# Reading a minibinder interface, side chain by side chain

Our target is a thioredoxin-dependent peroxiredoxin: MAVDSWRLVTKGSVPPNFTLKDQNGRPVSLNKFKGKPVVVYFYPADETPGCTKQACAFRDSYEKFKKAGAEVLGISGDDTASHKAFAQKYRLPFTLLSDEGNRVRKEWGVPGDLFGTLPGRQTYVLDKNGVVQYIYNNQFQPEKHIGETLKILQGL

Our starting design is a minibinder of 76 residues: NKYEERIAKKLRERIKNEKQYRFWKRGFELEKRRLLRMMRRAAREGDYELFEDIFDYFRELMRFFGLLEEVYEELQ

Predicted starting complex, target first:
Amino acid sequence: MAVDSWRLVTKGSVPPNFTLKDQNGRPVSLNKFKGKPVVVYFYPADETPGCTKQACAFRDSYEKFKKAGAEVLGISGDDTASHKAFAQKYRLPFTLLSDEGNRVRKEWGVPGDLFGTLPGRQTYVLDKNGVVQYIYNNQFQPEKHIGETLKILQGL
Amino acid sequence: NKYEERIAKKLRERIKNEKQYRFWKRGFELEKRRLLRMMRRAAREGDYELFEDIFDYFRELMRFFGLLEEVYEELQ
């Protein structure tokens, strides 16, 4: 089925709103974070080695994100129970959102690997007005997303 | 696991015959060769952190290569 390309989330756009459940089953809407920067990162799946490295890097830098006034939202297709276990196991202090059926991922146009067979890993930095200021896609060294993200946040 | 199940489902949707299987298999083989070249370069440059990250992805790719074979066996 063809993706509607004019709805792709790009630098300078305001993404479509979503409401997804966090790891505690609570609804979280993107637009509730207007007024502060938001880091939205899409990742393939809980507890894979790359996703674990990425989540731990966000955890280890979380005080820097808080100092920047930013919210951090991790999104995957895993259910809330999986997210809760993942967050507890690795002591993740930020929000993990359950994107059932990968609907938000598809709506945002997050690229996949191997002809779309594998869900991709892409990070978005939104400013306080909800405008995308930076998009990062890195197949390897997923923890490197943190440095670039912080650099962008510091310039906002 | 649930992640592997989701990938297998996508492969079943995309692979209905031998021609489609060969197309997907070629894609996996090309990606495998690309990763091996990248790992060799990282090793030559002494970038062991990069090497390990690529190797983790390579192992995941080999797992999905196995899923591709299982999906094709189901068609026969």
């Amino acid at each position: 089925m063809a993706v509607d390309s004019w709805r792709l989330v790009t630098k300078g756009s305001v993404p479509p709103n979503f409401t997804l459940k966090d790891q505690n089953g609570r609804p979280v809407s993107l637009n509730k974070f207007k007024g502060k920067p938001v880091v939205v990162y899409f990742y393939p799946a809980d507890e894979t080695p790359g996703c674990t490295k990425q989540a731990c890097a966000f955890r280890d830098s979380y005080e820097k994100f808080k100092k920047a006034g930013a919210e951090v939202l991790g999104i995957s297709g895993d259910d809330t129970a999986s997210h809760k276990a993942f967050a507890q196991k690795y002591r993740l202090p930020f929000t993990l959102l359950s994107d059932e059926g990968n609907r938000v991922r598809k709506e945002w146009g997050v690229p996949g690997d191997l002809f779309g067979t594998l869900p991709g890993r892409q990070t978005y930095v939104l400013d306080k007005n909800g405008v995308v200021q930076y998009i990062y896609n890195n197949q390897f060294q997923p923890e490197k997303h943190i440095g670039e993200t912080l650099k962008i946040l510091q310039g906002l | 696991n649930k992640y592997e199940e989701r990938i297998a489902k996508k492969l079943r949707e995309r692979i209905k015959n031998e021609k489609q299987y060969r197309f997907w298999k070629r894609g996996f083989e090309l990606e495998k060769r690309r990763l091996l070249r990248m790992m060799r370069r990282a090793a030559r440059e002494g970038d062991y952190e990069l090497f390990e990250d690529i190797f983790d992805y390579f192992r995941e790719l080999m797992r999905f290569f196995g899923l591709l074979e299982e999906v094709y066996e189901e068609l026969q």

The site is mostly loops. Binder helix 1 reaches the target's Ala45, the acidic Asp78 and Asp79, and the loop from Asp113 to Pro119. Helix 2 meets that same loop and the target's Phe140, while helix 3 lies against Phe140, Pro49 and Lys53 of the target, near its Glu143.

Every structure here, and every gain, loss or tie, is computed rather than measured. We compare each candidate with the parent sequence, meaning the best design so far.

## K10R+E49L

Binder Lys10 rests on target Thr117 and hydrogen-bonds to the Gly116 backbone, while binder Glu49 sits near the like-charged target Glu143. Introduced into the parent sequence, K10R+E49L produces no net change in predicted binding. Arg10 moves the hydrogen bond to the backbone of target Thr117, Leu49 finds no steady partner, and binder Arg34 picks up target Phe140. We keep the parent.

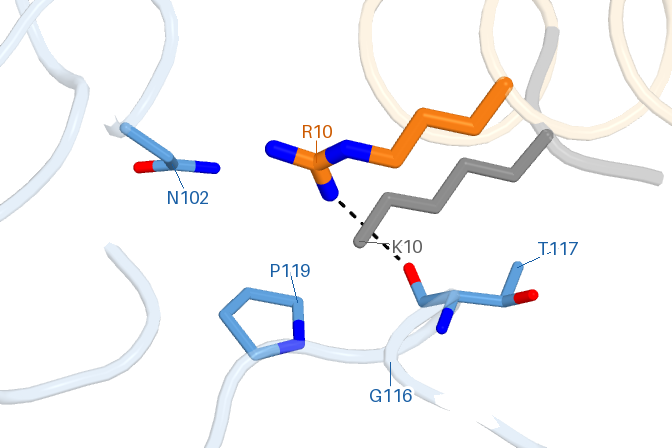
K10R is shown near target Gly116 and Thr117, with the old side chain gray, the new one orange and target residues blue. Only one of the repeated predictions is pictured each time, with dashes for its possible hydrogen bonds; the discussion ignores those that don't recur across predictions.

## L11F

Leu11, in binder helix 1, leans on target Thr117. Honestly, the L11F mutant looks like a step backward in the prediction. It has no reliable placement on the target, so we can only suspect that the ring is too bulky here.

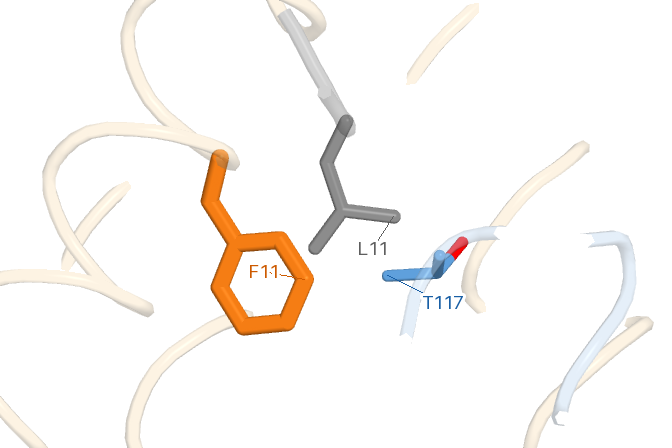
L11F is shown beside target Thr117.

## E49Y

This candidate puts tyrosine in place of binder Glu49, the acid near target Glu143. Assuming the binder acquires E49Y, the complex is expected to be about as stable as before. Like leucine, tyrosine makes no lasting contact, so simply removing the charge seems to buy little.

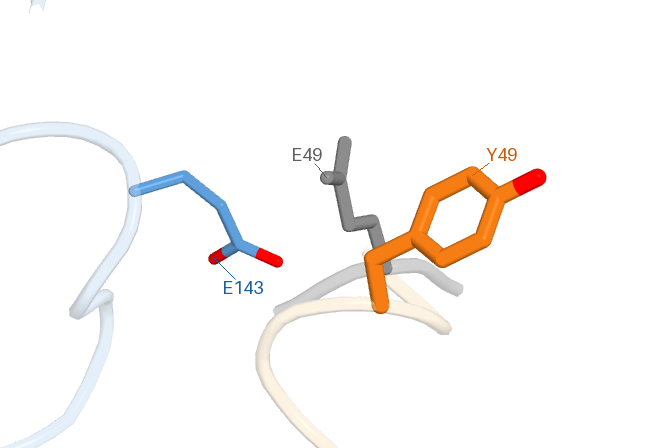
E49Y is shown with target Glu143.

## E60N+F64W

In binder helix 3, Glu60 grazes target Thr48 and Phe64 lies against target Leu118. Looking at E60N+F64W, the predicted binding verdict is unfavorable. The modelled complex is too uncertain to read. Tryptophan may crowd its neighbors, but we cannot separate the two mutations.

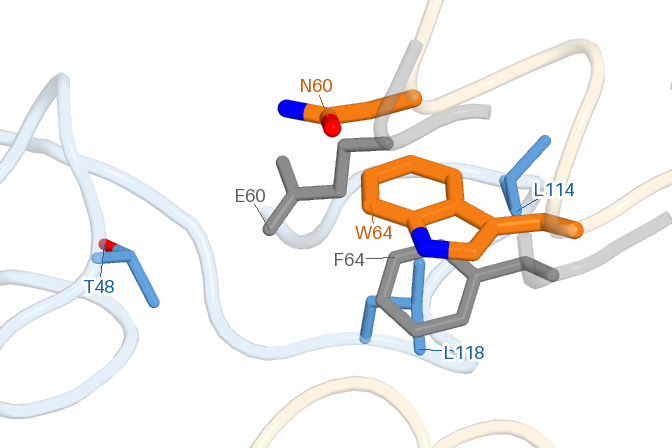
E60N+F64W is shown with target Thr48, Leu114 and Leu118.

## Y57V

Binder Tyr57 sits against target Gln139 and Phe140 and hydrogen-bonds to the glutamine. Introduced into the parent sequence, Y57V produces a loss in predicted binding. No dependable pose emerges. Valine is short and has no hydroxyl, so it probably cannot do either job.

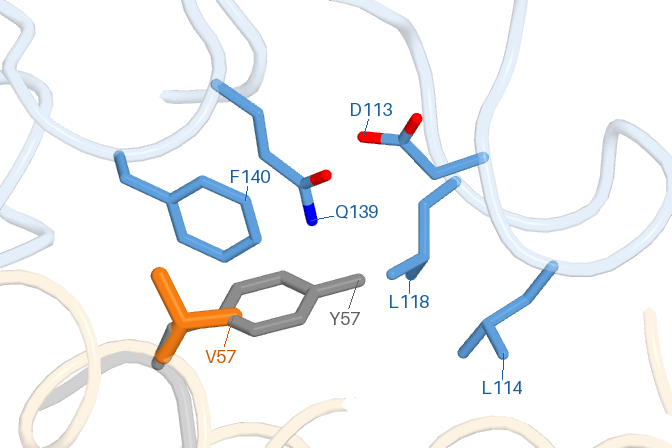
Y57V is shown among target Asp113, Gln139 and Phe140.

## R6Y

Binder Arg6 forms a salt bridge with target Asp78. The R6Y mutant, as modelled, looks like a step backward. Its position on the target is unresolved, but a neutral ring is plausibly a poor substitute for a positive charge beside an acidic loop.

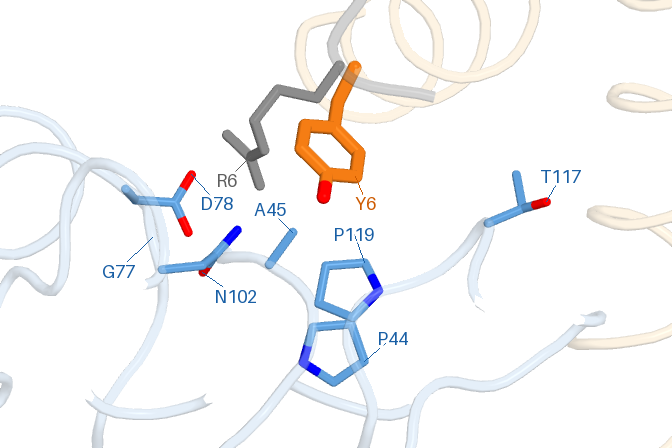
R6Y is shown with target residues including Ala45, Gly77 and Asp78.

## K2H

One helical turn away, binder Lys2 pairs with target Asp79. If the binder acquires K2H, the complex is predicted to be less stable. We get no trustworthy structure, so we cannot assume the salt bridge is the issue; the ring itself may fit poorly.

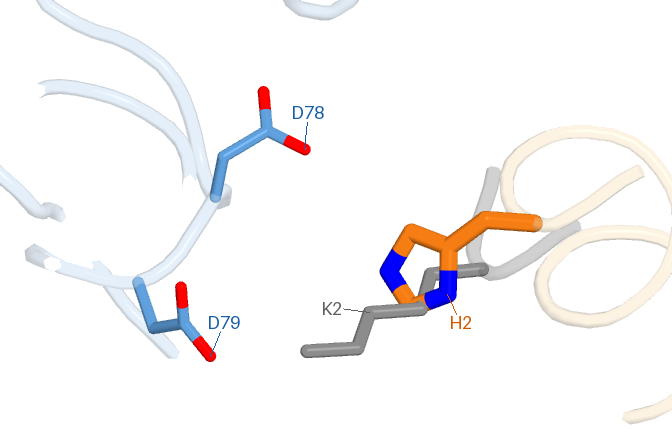
K2H is shown near target Asp78 and Asp79.

## W24Y

Trp24, in binder helix 2, touches target Phe115 and Thr117. Looking at W24Y, the computed binding verdict is favorable. Tyr24 keeps only the Phe115 contact, so the contacts alone do not explain the gain. Perhaps the smaller ring settles more easily against the loop. We carry W24Y forward in the parent sequence.

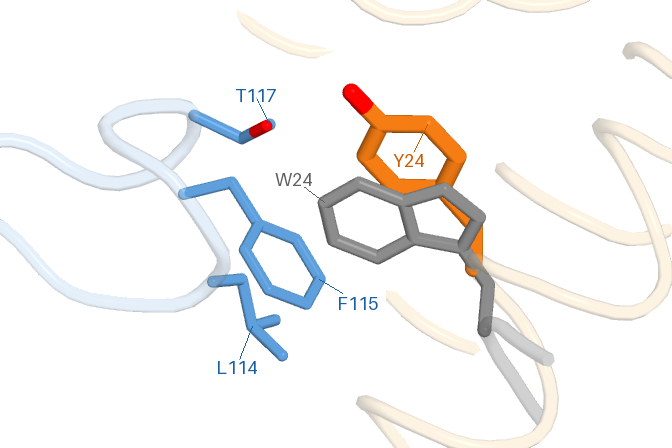
W24Y is shown against target Leu114, Phe115 and Thr117.

## E49K+D53N

Binder Glu49 and Asp53 both lie near target Glu143. Asp53 also touches target Phe140 and forms a salt bridge with target Lys53. Introduced into the parent sequence, E49K+D53N produces a gain in predicted binding.

Binder Lys49 now pairs with target Glu143. Binder Asn53 stays against target Phe140 and hydrogen-bonds both to its backbone and to target Lys53. Turning repulsion into attraction likely helps, as may the backbone bond, though neither mutation can claim the credit alone. Both join the parent.

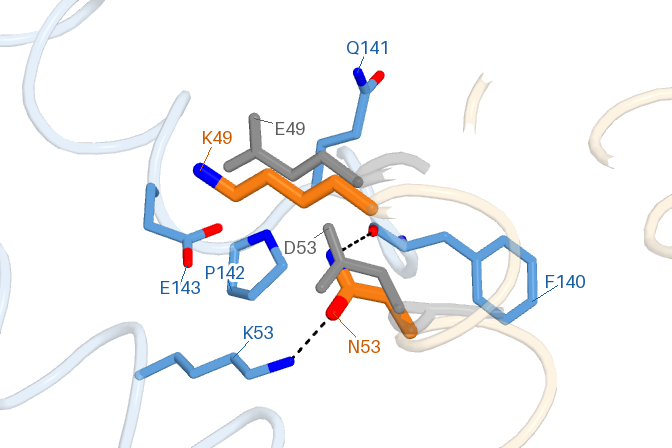
E49K+D53N is shown with target Lys53, Phe140 and Glu143.

## K2Y

We return to binder Lys2, the partner of target Asp79, this time with tyrosine. Honestly, the K2Y mutant looks like a large step backward in predicted binding. It cannot be placed with confidence. Taken with histidine, this suggests that rings are poorly tolerated here.

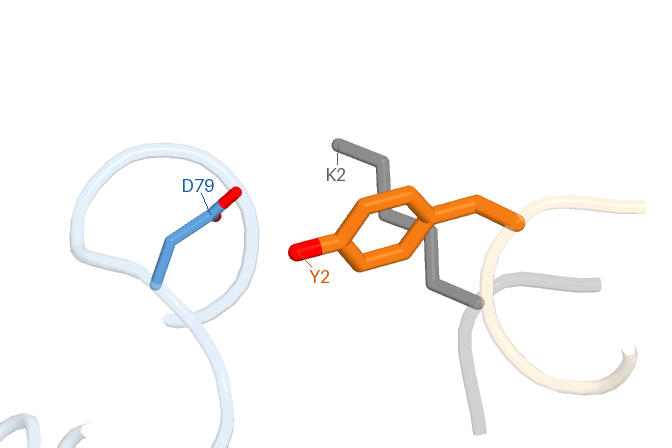
K2Y is shown near target Asp79, with the variant laid onto the earlier design's pose.

## E31M

In the current parent, binder Glu31 sits close to another acid, target Asp113. Assuming the binder acquires E31M, the complex is expected to be more stable. Met31 nestles against that aspartate, and binder Tyr24 gains contact with target Leu114. A flexible, neutral side chain probably fills the space without the repulsion. E31M is carried forward.

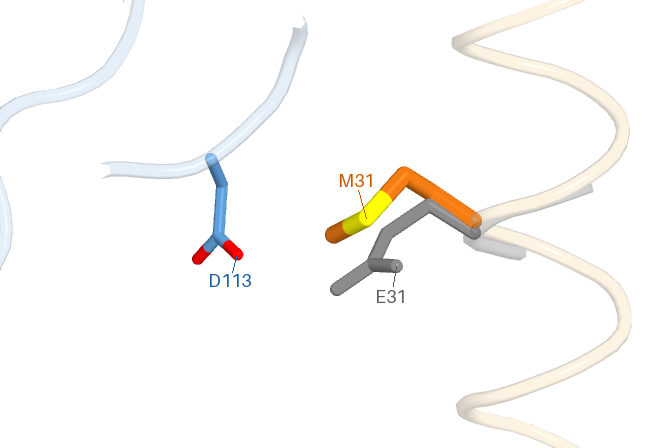
E31M is shown beside target Asp113.

## L35N

Binder Leu35 is among the side chains surrounding target Phe140. Looking at L35N, the predicted binding verdict is neutral. Asn35 only brushes the ring, so its neighbors presumably supply enough packing. The parent keeps leucine.

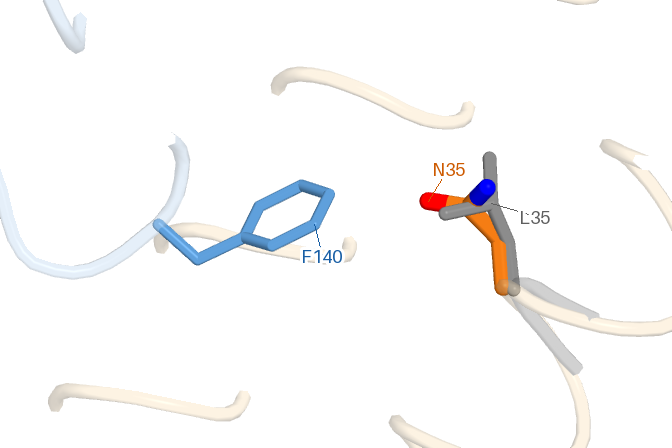
L35N is shown beside target Phe140.

## R6M

Binder Arg6 now lies along target Gly77 and Asp78, keeping its salt bridge to the latter. Introduced into the parent sequence, R6M produces a large loss in predicted binding.

Met6 turns to target Ala45, Leu118 and Pro119. Binder Tyr3 loses target Ala45 and Pro119, and binder Lys2 trades target Asp79 for Asp78, Ala45 and Ser82. Arginine seems to hold helix 1 in register, and the new hydrophobic contacts do not compensate.

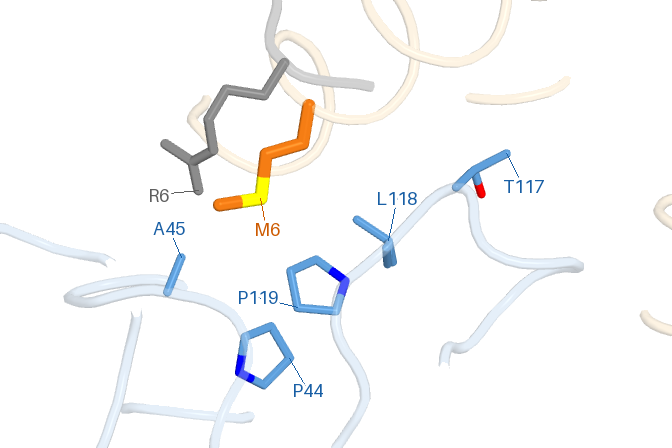
R6M is shown with target Ala45, Leu118 and Pro119, with the old binder laid onto the new pose.

## G27R+I54V

Binder Gly27 hardly reaches target Leu114, while binder Ile54 presses on target Phe140. The G27R+I54V mutant looks like a step backward in the prediction. Val54 retains its contact and Arg27 reaches target Phe115, but binder Tyr24 loses target Leu114 and Phe115. Arginine may be displacing the tyrosine, although the smaller valine could contribute.

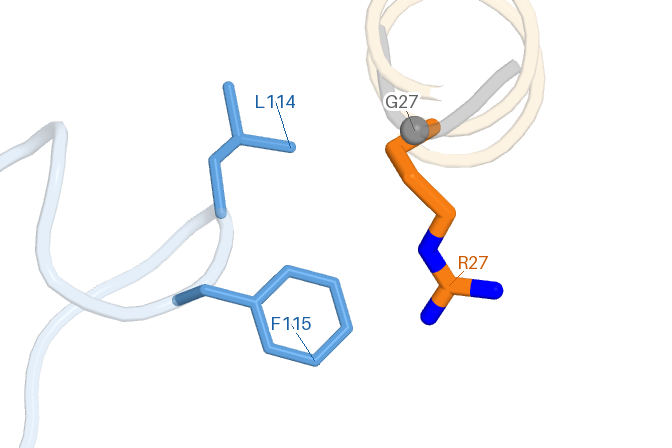
G27R is shown with target Leu114 and Phe115.

## D56E

Binder Asp56 rests on target Pro49. Should the binder acquire D56E, the modelled complex is about as stable as before. The longer Glu56 keeps that contact and forms a salt bridge with target Lys53, but binder Glu52 loses its own bridge to that lysine. One acid apparently replaces another, and the parent stands.

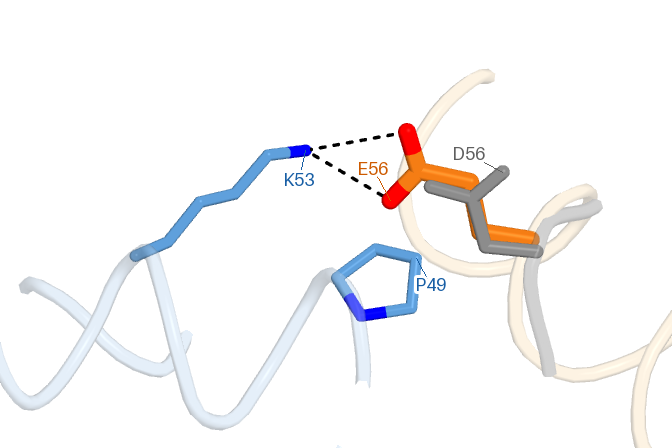
D56E is shown with target Pro49 and Lys53.

## Y3E

Binder Tyr3 lies across target Ala45, Thr48 and Pro119. Looking at Y3E, the computed binding verdict is strongly unfavorable. Glu3 only skims Ala45 and Thr48, and binder Arg6, Tyr24 and Glu60 lose packing too. This largely nonpolar patch probably suits a broad ring far better than a carboxylate, which prefers water.

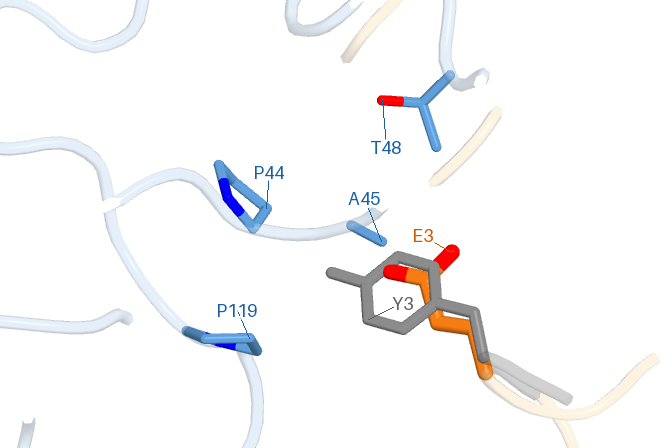
Y3E is shown with target Ala45, Thr48 and Pro119.

## K2A+E52Q

Binder Lys2 forms a salt bridge with target Asp79, as binder Glu52 does with target Lys53. Introduced into the parent sequence, K2A+E52Q produces no net change in predicted binding. Neither new residue holds a steady contact, so both bridges appear dispensable. The trouble with histidine and tyrosine at position 2 is therefore more likely shape than lost charge. We keep the parent.

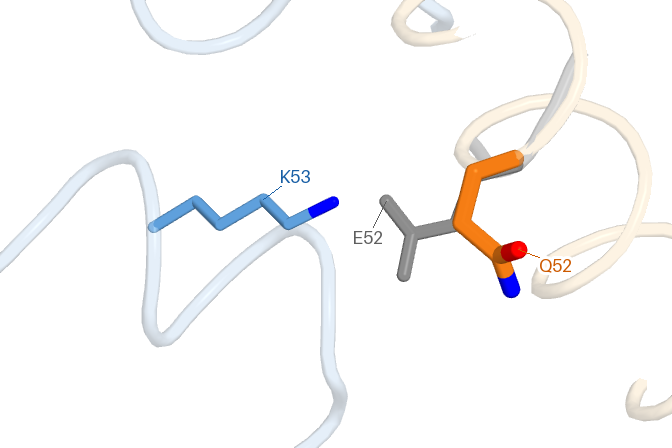
E52Q is shown near target Lys53.

## N53L

Binder Asn53 touches target Phe140 and hydrogen-bonds to its backbone and to target Lys53. Frankly, the N53L mutant looks like a major setback for predicted binding. Leucine contacts target Lys53, Phe140 and Pro142, but its side chain cannot form hydrogen bonds. Since the two residues are similar in size, the amide's polar contacts are probably what matters.

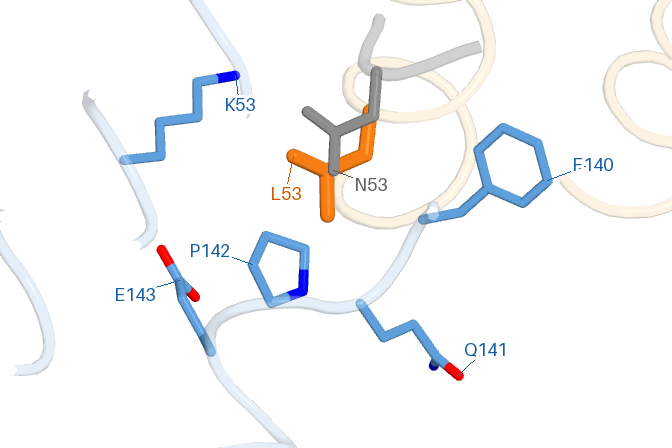
N53L is shown with target Lys53, Phe140 and Pro142.

## F28S

Binder Phe28 sits against target Leu114. Assuming the binder acquires F28S, the complex is predicted to be less stable. Ser28 scarcely reaches that leucine, and binder Tyr24 loses it. Binder Leu11 loses target Thr117, and binder Arg14 swaps its hydrogen bond there for packing. Binder Phe64 picks up both target residues, apparently without making up for the missing ring.

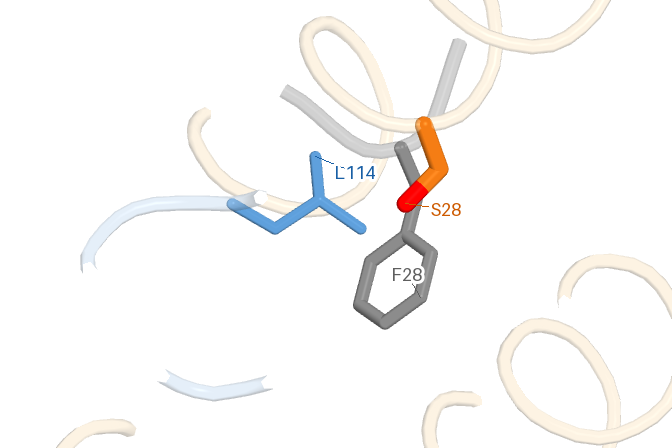
F28S is shown beside target Leu114.

## W24Y+E31M+E49K+D53N

The best design overall carries these four mutations. It ranks far above the start, with a confidently predicted interface.

Here is its sequence: NKYEERIAKKLRERIKNEKQYRFYKRGFELMKRRLLRMMRRAAREGDYKLFENIFDYFRELMRFFGLLEEVYEELQ

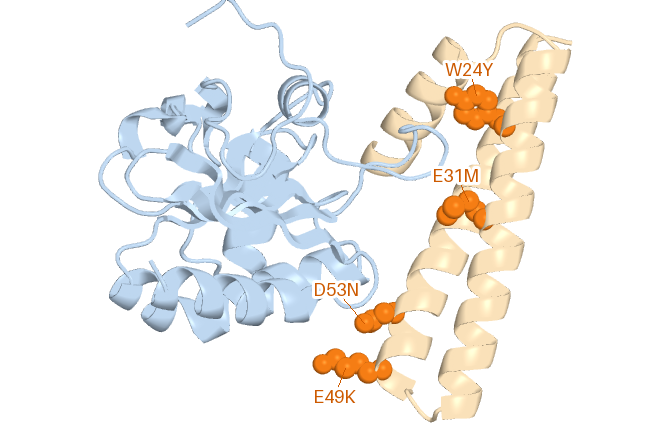
The whole final complex is shown with the target pale blue, the binder pale orange and the side chains that differ from the start as orange spheres.

So what does this target want from a binder? On helix 1, the predictions favor tyrosine at position 3, over target Ala45 and Pro119, and arginine at 6, facing target Asp78. Along the target's Leu114 to Thr117 stretch, they favor leucine over phenylalanine at 11, tyrosine over tryptophan at 24, and phenylalanine at 28. Near target Asp113, they prefer neutral methionine to an acid at 31. Around target Phe140, they favor tyrosine at 57 and a hydrogen-bonding asparagine at 53, accompanied by lysine at 49 opposite target Glu143.

Binder positions 10, 35, 52 and 56 look more forgiving. The predictions discourage rings at position 2, small or charged replacements for the aromatics at 3, 28 and 57, and trading the polar contacts at 6 and 53 for hydrophobic packing. Extra bulk at 27 or 64 also calls for caution, though we see each only alongside another mutation.